Fitting a nanobody to a DNA polymerase beta domain from Desulforamulus

The site posed a problem of mixed chemistry. Along one helix, acidic side chains alternated with greasy ones, and beside it a loop and a strand offered polar backbone groups. A binder had to cover the hydrophobic surface without stranding the polar atoms it shielded from water. The target was the DNA polymerase beta domain protein region from Desulforamulus, and the binder was a nanobody of 118 residues. All structures and outcomes here were computed, so they describe predicted binding and no measurement.

Target sequence: MDQLPVNITQALEAFCQELRLKLPDNIVEMRLFGSVAKGLAAPDSDIDVLIVLKNKNELAKEIILDTQVEINLKYNVFISIVLKSQNEFTYPIFRQSLFFRNLQEEGVRL

Starting nanobody: QVQLQESGGGLVQAGGSLRLSCAASGSNIRNYGTGWYRQAPGKEREFVAAILRSGRTVYADSVKGRFTISRDNAKNTVYLQMNSLKPEDTAVYYCAVQDAANGYSMYWGQGTQVTVSS

Here is the predicted structure of the unmutated complex.
Amino acid sequence: MDQLPVNITQALEAFCQELRLKLPDNIVEMRLFGSVAKGLAAPDSDIDVLIVLKNKNELAKEIILDTQVEINLKYNVFISIVLKSQNEFTYPIFRQSLFFRNLQEEGVRL
Amino acid sequence: QVQLQESGGGLVQAGGSLRLSCAASGSNIRNYGTGWYRQAPGKEREFVAAILRSGRTVYADSVKGRFTISRDNAKNTVYLQMNSLKPEDTAVYYCAVQDAANGYSMYWGQGTQVTVSS
Repeated sequence: MDQLPVNITQALEAFCQELRLKLPDNIVEMRLFGSVAKGLAAPDSDIDVLIVLKNKNELAKEIILDTQVEINLKYNVFISIVLKSQNEFTYPIFRQSLFFRNLQEEGVRL
Repeated sequence: QVQLQESGGGLVQAGGSLRLSCAASGSNIRNYGTGWYRQAPGKEREFVAAILRSGRTVYADSVKGRFTISRDNAKNTVYLQMNSLKPEDTAVYYCAVQDAANGYSMYWGQGTQVTVSS
């Protein structure tokens, strides 16, 4: 990430901070991926974020969705979420996928 | 596809009040986070307030304590109550929704003019 627009940086910082506050002890990791992580962002590019949770329950899903929309509206950005449980993240078939390889090669830990 | 129509703008003296309405059609407003934005001539559009799907509200610092956003699901409408208006609140006000199932989609209204005279 050599340079990102200031609103994208501010949005990512706010998003991660809010989620860690609201989901204490449930976030295994968050990782930026896609074109923004690769430095190929266009003006209309999504900010693609993977979130891995210990427990992917309905309350956690609602908190993540609510926070995503709040940050998107406030900062005029397009955060898009891929949500996985820790179990799903460790499944052999997922870890053999092209998505997982790209994530390992190009993802940025948040 | 949701469509939005703003209303309630107009001319008001400083210290006065206005209530803006954002009426939705084509979808239920409760399925979206809804924001209000404003744009004064020669300035960039700025965030004013939002009401989230959960009902939680968010305000820009410049309007906190003076403006109140609310939602009436029965009328499929989001409101912005604007009190203690100042000349710097003069702008075209826009409502917008973001489809939470698709983080790409913002749907905008056409805007309503608010003019605050000193």

Residues were numbered sequentially along each chain, without an antibody numbering scheme. At the start, the binder's framework residues Tyr37 and Phe47 lay against target Leu73, with Tyr37 hydrogen bonding to its backbone. The binder's CDR2 loop faced target Asp66 and Glu70, while its CDR3 loop reached target Asp46, Asn72, Leu73 and Phe78. Every replacement was made in the binder, and each design was built on and compared with the best one so far, the current lead.

The first design combined Val58 to Thr in CDR2 with Met106 to Tyr in CDR3, and it came out ahead in the prediction. Val58 had rested against target Glu70, whereas threonine only grazed Glu70 and Lys74. Met106 had covered target Leu73 and Phe78. Tyrosine kept that coverage, extended it to Asn72 and Asn76, and hydrogen bonded to the backbone of Asn72 and Val77. A ring tipped with a hydroxyl plausibly suited this partly greasy, partly polar spot, although neither replacement was tested alone. Both were carried forward.

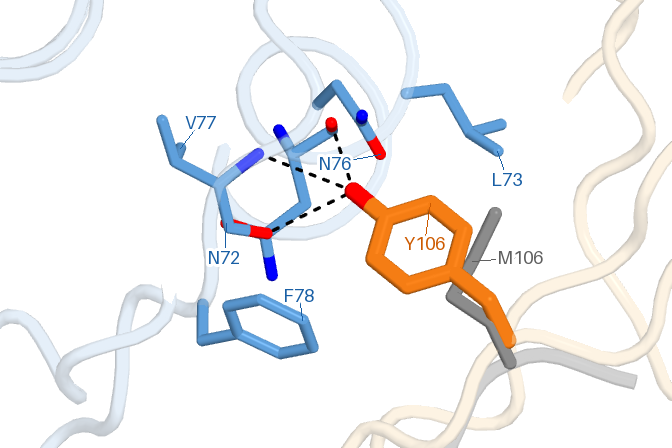
Met106 to Tyr, with the old side chain in gray, the new one in orange and target Asn72, Leu73, Asn76, Val77 and Phe78 in blue. Throughout, dashed lines are the polar contacts of just the one model drawn; the text follows the consensus of the predictions, so the two can differ.

Gln98 to Trp with Tyr106 to Gln, both in CDR3, fell far behind in the prediction. Gln98 had lain against target Asn72 and hydrogen bonded to it, and Tyr106 had bonded to that residue's backbone. The variant could not be placed reliably. Disturbing both partners of Asn72 may have been the cause, but their shares could not be separated.

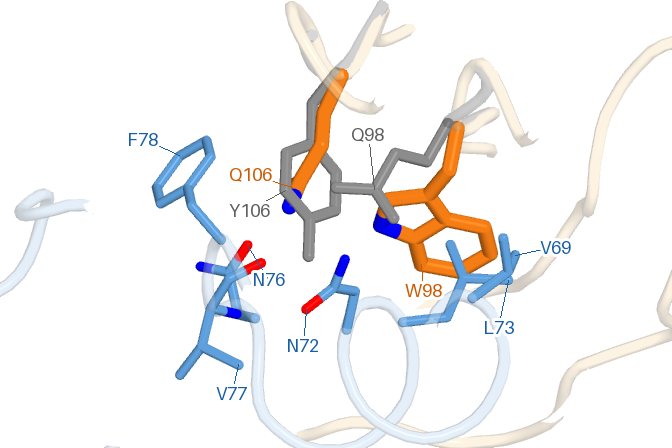
Gln98 to Trp and Tyr106 to Gln, laid onto the earlier pose near target Asn72, Leu73 and Phe78.

Pairing Ser54 to Ala in CDR2 with Tyr106 to Thr also left the prediction far behind the current lead. No dependable pose emerged. Alanine lacked the hydroxyl with which Ser54 had bonded to target Asp66, and threonine was probably too short to span tyrosine's site. Either change might have been responsible.

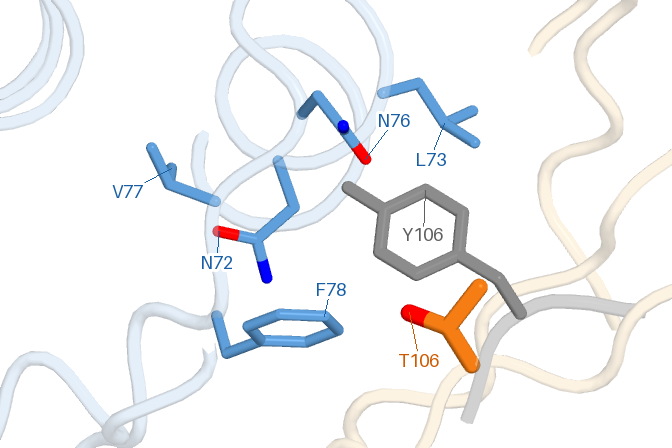
Tyr106 to Thr beside target Asn72, Leu73, Asn76, Val77 and Phe78.

Arg53 to Lys, in CDR2, came out behind in the prediction. Arginine had brushed target Leu65 and Asp66, while lysine held no lasting contact, and the binder's Tyr104 no longer rested on target Gln68. Since the positive charge was preserved, arginine's longer reach or flat guanidinium group may have mattered.

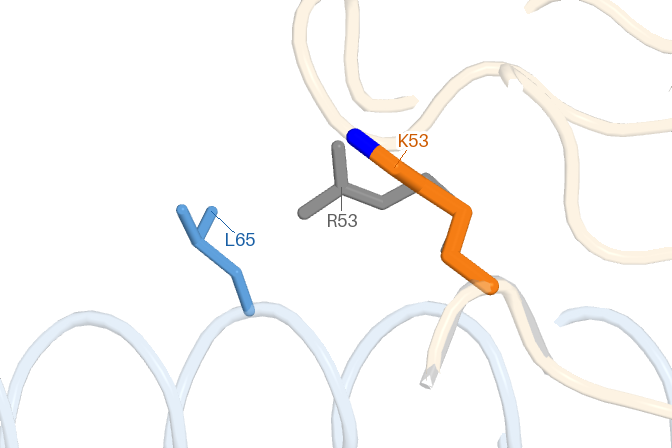
Arg53 to Lys near target Leu65.

With Thr58 to Asn, the design dropped far behind in the prediction. Its placement became uncertain, even though threonine had only skimmed target Glu70 and Lys74. Such light contacts did not explain so large a loss. Valine and threonine both branch at the beta carbon, a shape that may have supported the binder's own strand.

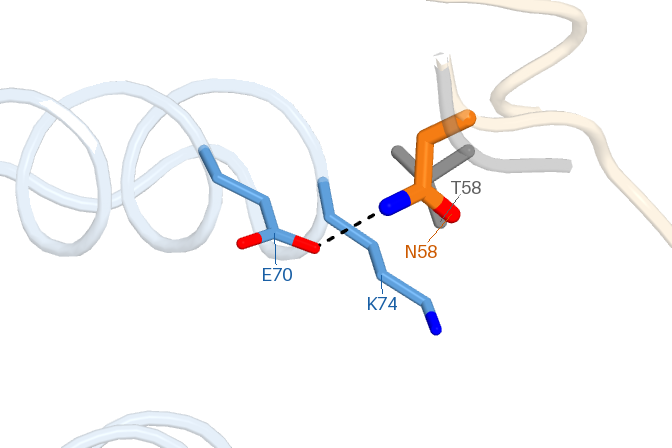
Thr58 to Asn beside target Glu70 and Lys74.

Leu52 to Lys together with Arg56 to Leu, both in CDR2, finished far behind in the prediction. Leu52 had nestled against target Asp66, Val69 and Glu70, and Arg56 had formed salt bridges with both acids. The variant had no trustworthy pose. Moving the positive charge may have placed it against the greasy Val69, though this pair alone could not show which replacement did the harm.

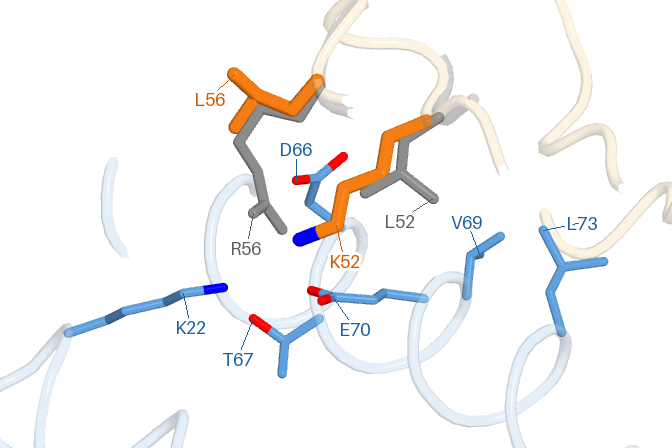
Leu52 to Lys and Arg56 to Leu, laid onto the earlier pose near target Lys22, Asp66, Val69 and Glu70.

Gly35 to Asp, in CDR1, put the design far behind in the prediction. Glycine had sat just within reach of target Leu73, and with aspartate the complex found no reliable arrangement. Burying a carboxylate beside leucine is costly, and there may also have been little room for a side chain.

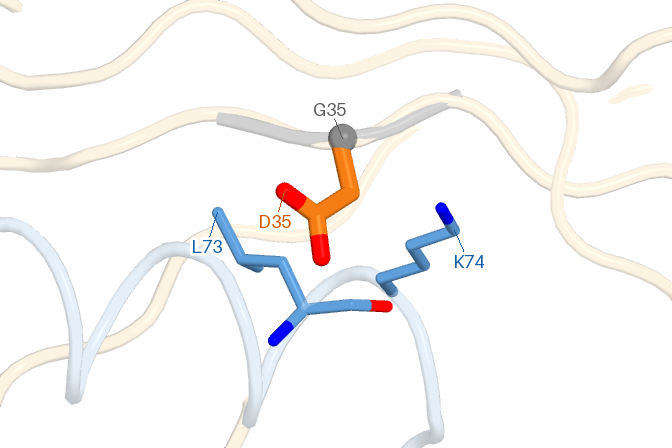
Gly35 to Asp, laid onto the earlier pose near target Leu73 and Lys74.

Arg56 to Ala came out about level in the prediction, and the current lead stayed. Alanine made no persistent contact, so the salt bridges to target Asp66 and Glu70 disappeared at no evident cost. Arginine had also lain near the like charge of target Lys22. That repulsion, along with competition from water, may have offset the attraction.

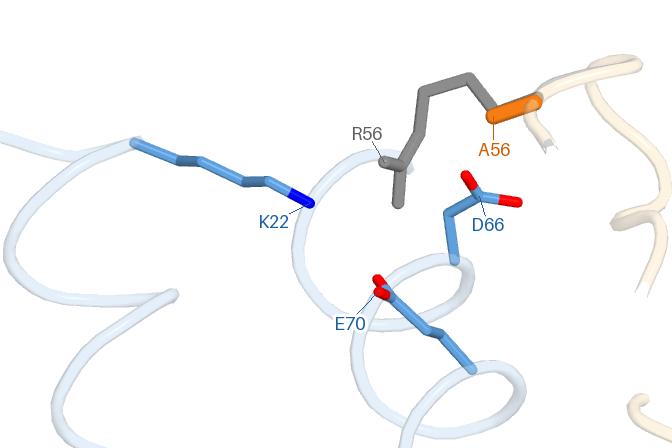
Arg56 to Ala with target Lys22, Asp66 and Glu70.

The prediction placed Ser54 to Asn behind the current lead. Serine's hydrogen bond to target Asp66 was lost, and asparagine found no stable partner. The binder's Leu52 slipped off target Asp66 and Val69, and its Arg56 lost the bridge to Asp66. Binder Arg53 picked up a salt bridge to that acid, and the backbone of binder Gly103 bonded to target Asn72, apparently without compensating. The small hydroxyl seemed to seat CDR2 better than the larger amide.

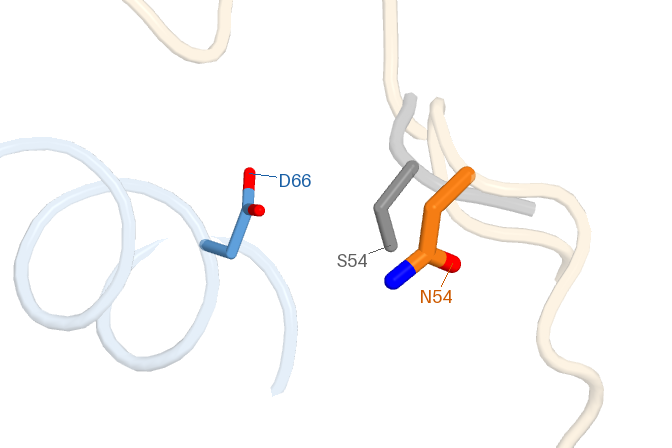
Ser54 to Asn beside target Asp66.

Thr58 to Tyr likewise came out behind in the prediction. Where threonine had made only glancing contact, tyrosine leaned on target Val69 and Glu70 and hydrogen bonded to Glu70. The binder adopted a different pose, however, so these local gains may have come at the expense of the wider fit.

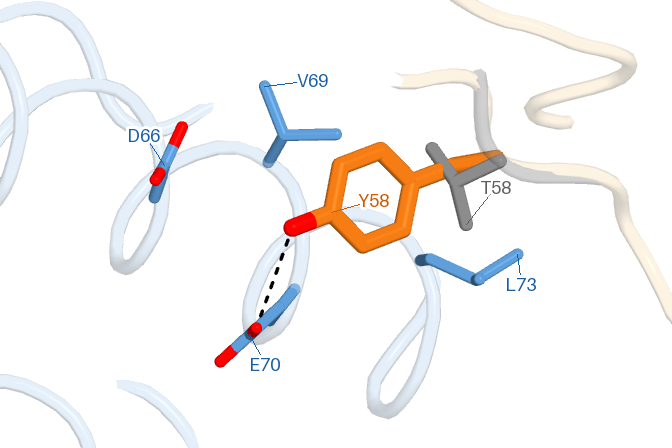
Thr58 to Tyr, with the old binder laid onto the new pose near target Asp66, Val69, Glu70 and Leu73.

Tyr104 to Ser, in CDR3, moved ahead in the prediction and became the current lead. In the preceding lead, tyrosine had hydrogen bonded to target Gln68 and lain against Gln68 and Ser80. Serine gave up these contacts and settled against target Phe78. The contacts alone did not explain the gain, though a smaller residue may have let the loop sit more comfortably.

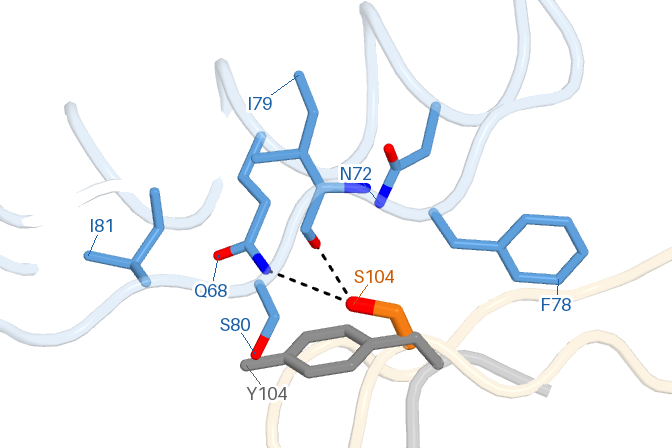
Tyr104 to Ser among target Gln68, Asn72, Phe78 and Ser80.

Tyr106 to Trp fell far behind in the prediction. Tryptophan covered the same target residues, Asn72, Leu73, Asn76 and Phe78, and still bonded to the backbone of Val77, but the bond to the backbone of Asn72 was gone. A hydroxyl can both donate and accept hydrogen bonds, whereas the indole NH only donates. That limitation, perhaps with strain from the bulkier ring, could account for the loss.

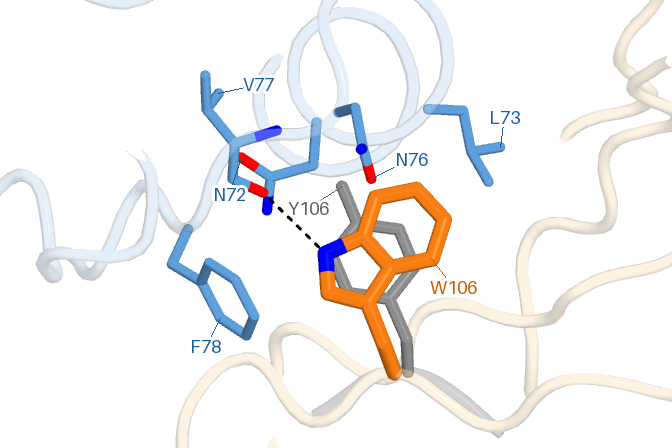
Tyr106 to Trp against target Asn72, Leu73, Asn76, Val77 and Phe78.

Gly33 to Ile in CDR1, made with Ser54 to Lys, trailed far behind in the prediction. Gly33 had lightly touched target Val69 and Leu73, and Ser54 had bonded to target Asp66. Matching grease to grease and lysine to an acid looked reasonable, yet no credible pose resulted. Either larger side chain might have crowded the helix.

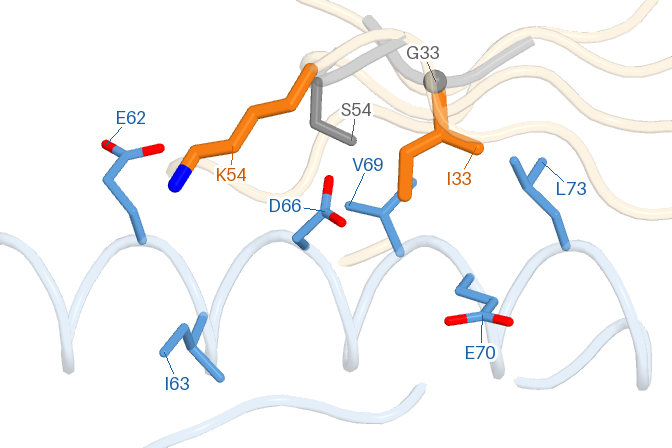
Gly33 to Ile and Ser54 to Lys, laid onto the earlier pose near target Asp66, Val69 and Leu73.

Arg56 to Leu with Tyr106 to Arg ran about even in the prediction and was not carried forward. Leu56 merely brushed target Asp66 in place of the salt bridges. Arg106 preserved the backbone bonds to target Asn72 and Val77, added a bond to Asn76 and still lay against Phe78. Elsewhere, the backbone of binder Ser54 bonded to target Asp66, and binder Gln98 traded its bond to target Asn72 for contact with Val69 and Leu73. Arginine's success in reaching both backbone sites suggested that this reach mattered more than an aromatic ring, although the second replacement clouded the comparison.

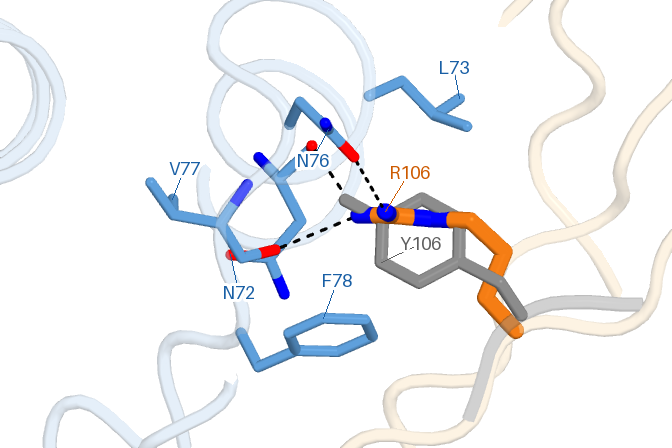
Tyr106 to Arg with target Asn72, Leu73, Asn76, Val77 and Phe78.

For Leu52 to His, the prediction came out far behind. Leucine's fit against target Asp66, Val69 and Glu70 gave way to an uncertain placement. Histidine, like the lysine tried earlier, was more polar and differently shaped, which suggested that this position needed an aliphatic surface despite the neighboring acids.

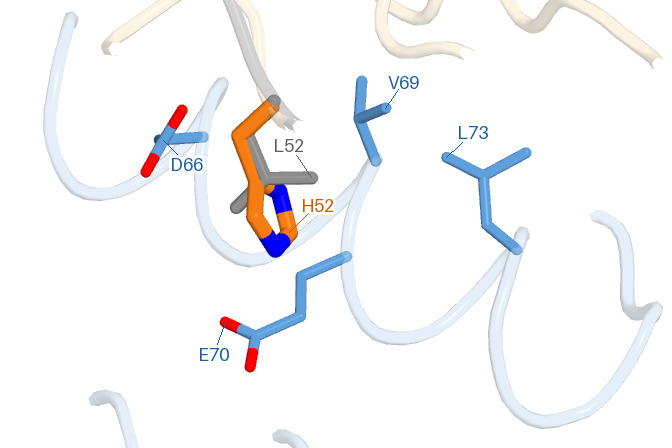
Leu52 to His, laid onto the earlier pose near target Asp66, Val69, Glu70 and Leu73.

Ala96 to Tyr, at the base of CDR3, landed far behind in the prediction. Alanine had just reached target Leu73. Tyrosine kept no consistent target contact and the binder shifted to another pose, probably because the ring could not fit in the original arrangement.

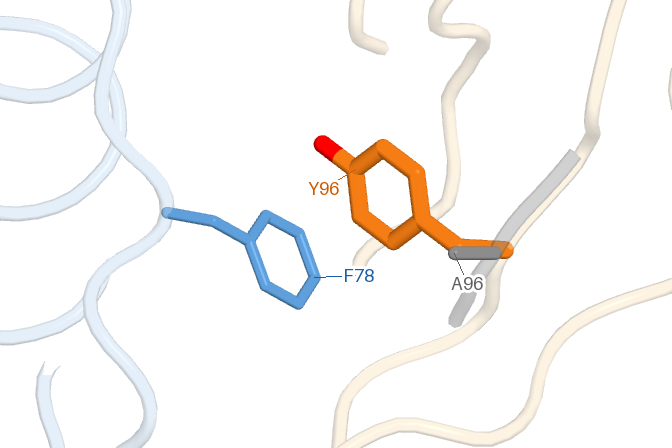
Ala96 to Tyr, with the old binder laid onto the new pose near target Phe78.

Gly103 to Pro, in CDR3, came out ahead in the prediction and was kept. Glycine had no regular contact, whereas proline rested against Ser80 on the target's strand. The backbone of binder Ser54 also gained a hydrogen bond to target Asp66. Proline restricts backbone rotation, so it may have steadied the loop as well as adding contact surface.

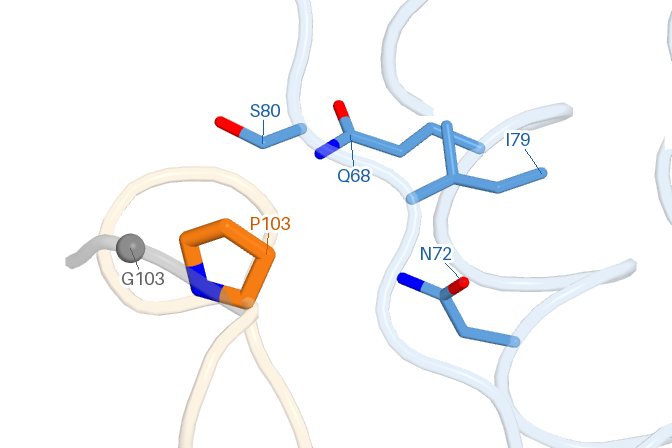
Gly103 to Pro near target Gln68, Asn72, Ile79 and Ser80.

Gly33 to Thr slid far behind in the prediction. Glycine's faint contact with target Val69 and Leu73 was replaced by a complex with no well-defined pose. Together with the earlier isoleucine variant, this suggested that the position had no room for a branched side chain, or needed glycine's backbone freedom.

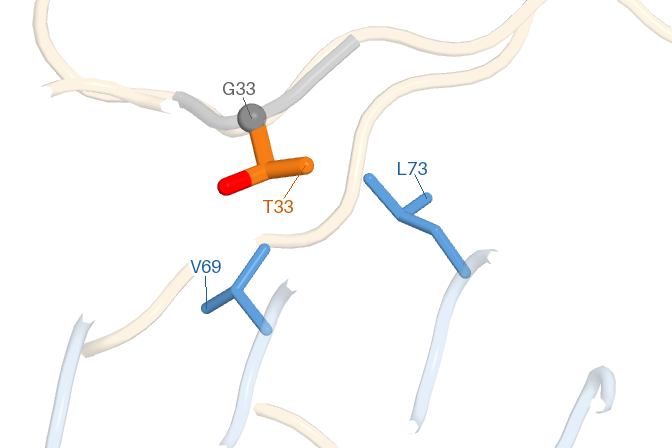
Gly33 to Thr, laid onto the earlier pose near target Val69 and Leu73.

The best design overall carried Val58 to Thr, Gly103 to Pro, Tyr104 to Ser and Met106 to Tyr. It came out far ahead of the starting nanobody in the prediction, with a moderately confident interface. In this model, binder Ser104 hydrogen bonded to target Asp46, binder Arg53 formed a salt bridge with target Glu62, and binder Ala100 lay against target Leu65.

Final sequence: QVQLQESGGGLVQAGGSLRLSCAASGSNIRNYGTGWYRQAPGKEREFVAAILRSGRTTYADSVKGRFTISRDNAKNTVYLQMNSLKPEDTAVYYCAVQDAANPSSYYWGQGTQVTVSS

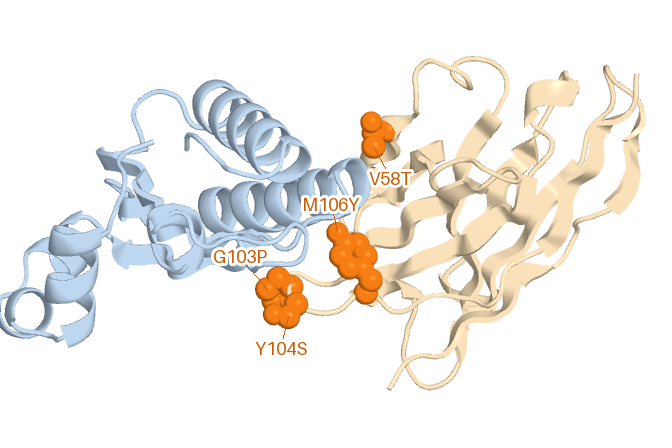
The whole final complex, with the target in pale blue, the binder in pale orange and the side chains that differ from the start as orange spheres.

The predictions favored a binder that enclosed target Leu73 with the aromatic rings of Tyr37, Phe47 and Tyr106. Position 106 did best with a side chain able to bond to the target backbone at both Asn72 and Val77 while covering Phe78, as tyrosine did and arginine did in a paired replacement. Binder Gln98 supplied another polar partner for Asn72. Along the target's helix, the preferred CDR2 had aliphatic Leu52 over Val69, the small hydroxyl of Ser54 at Asp66, arginine at 53 and compact, branched threonine at 58. The salt bridges of Arg56 appeared dispensable. Near the target's strand, the predictions favored proline at binder position 103 and serine at 104. They disfavored added bulk or charge at binder Gly33, Gly35 and Ala96, polar substitutes for Leu52, and larger rings at 58 or 106, even where those rings made plenty of contact.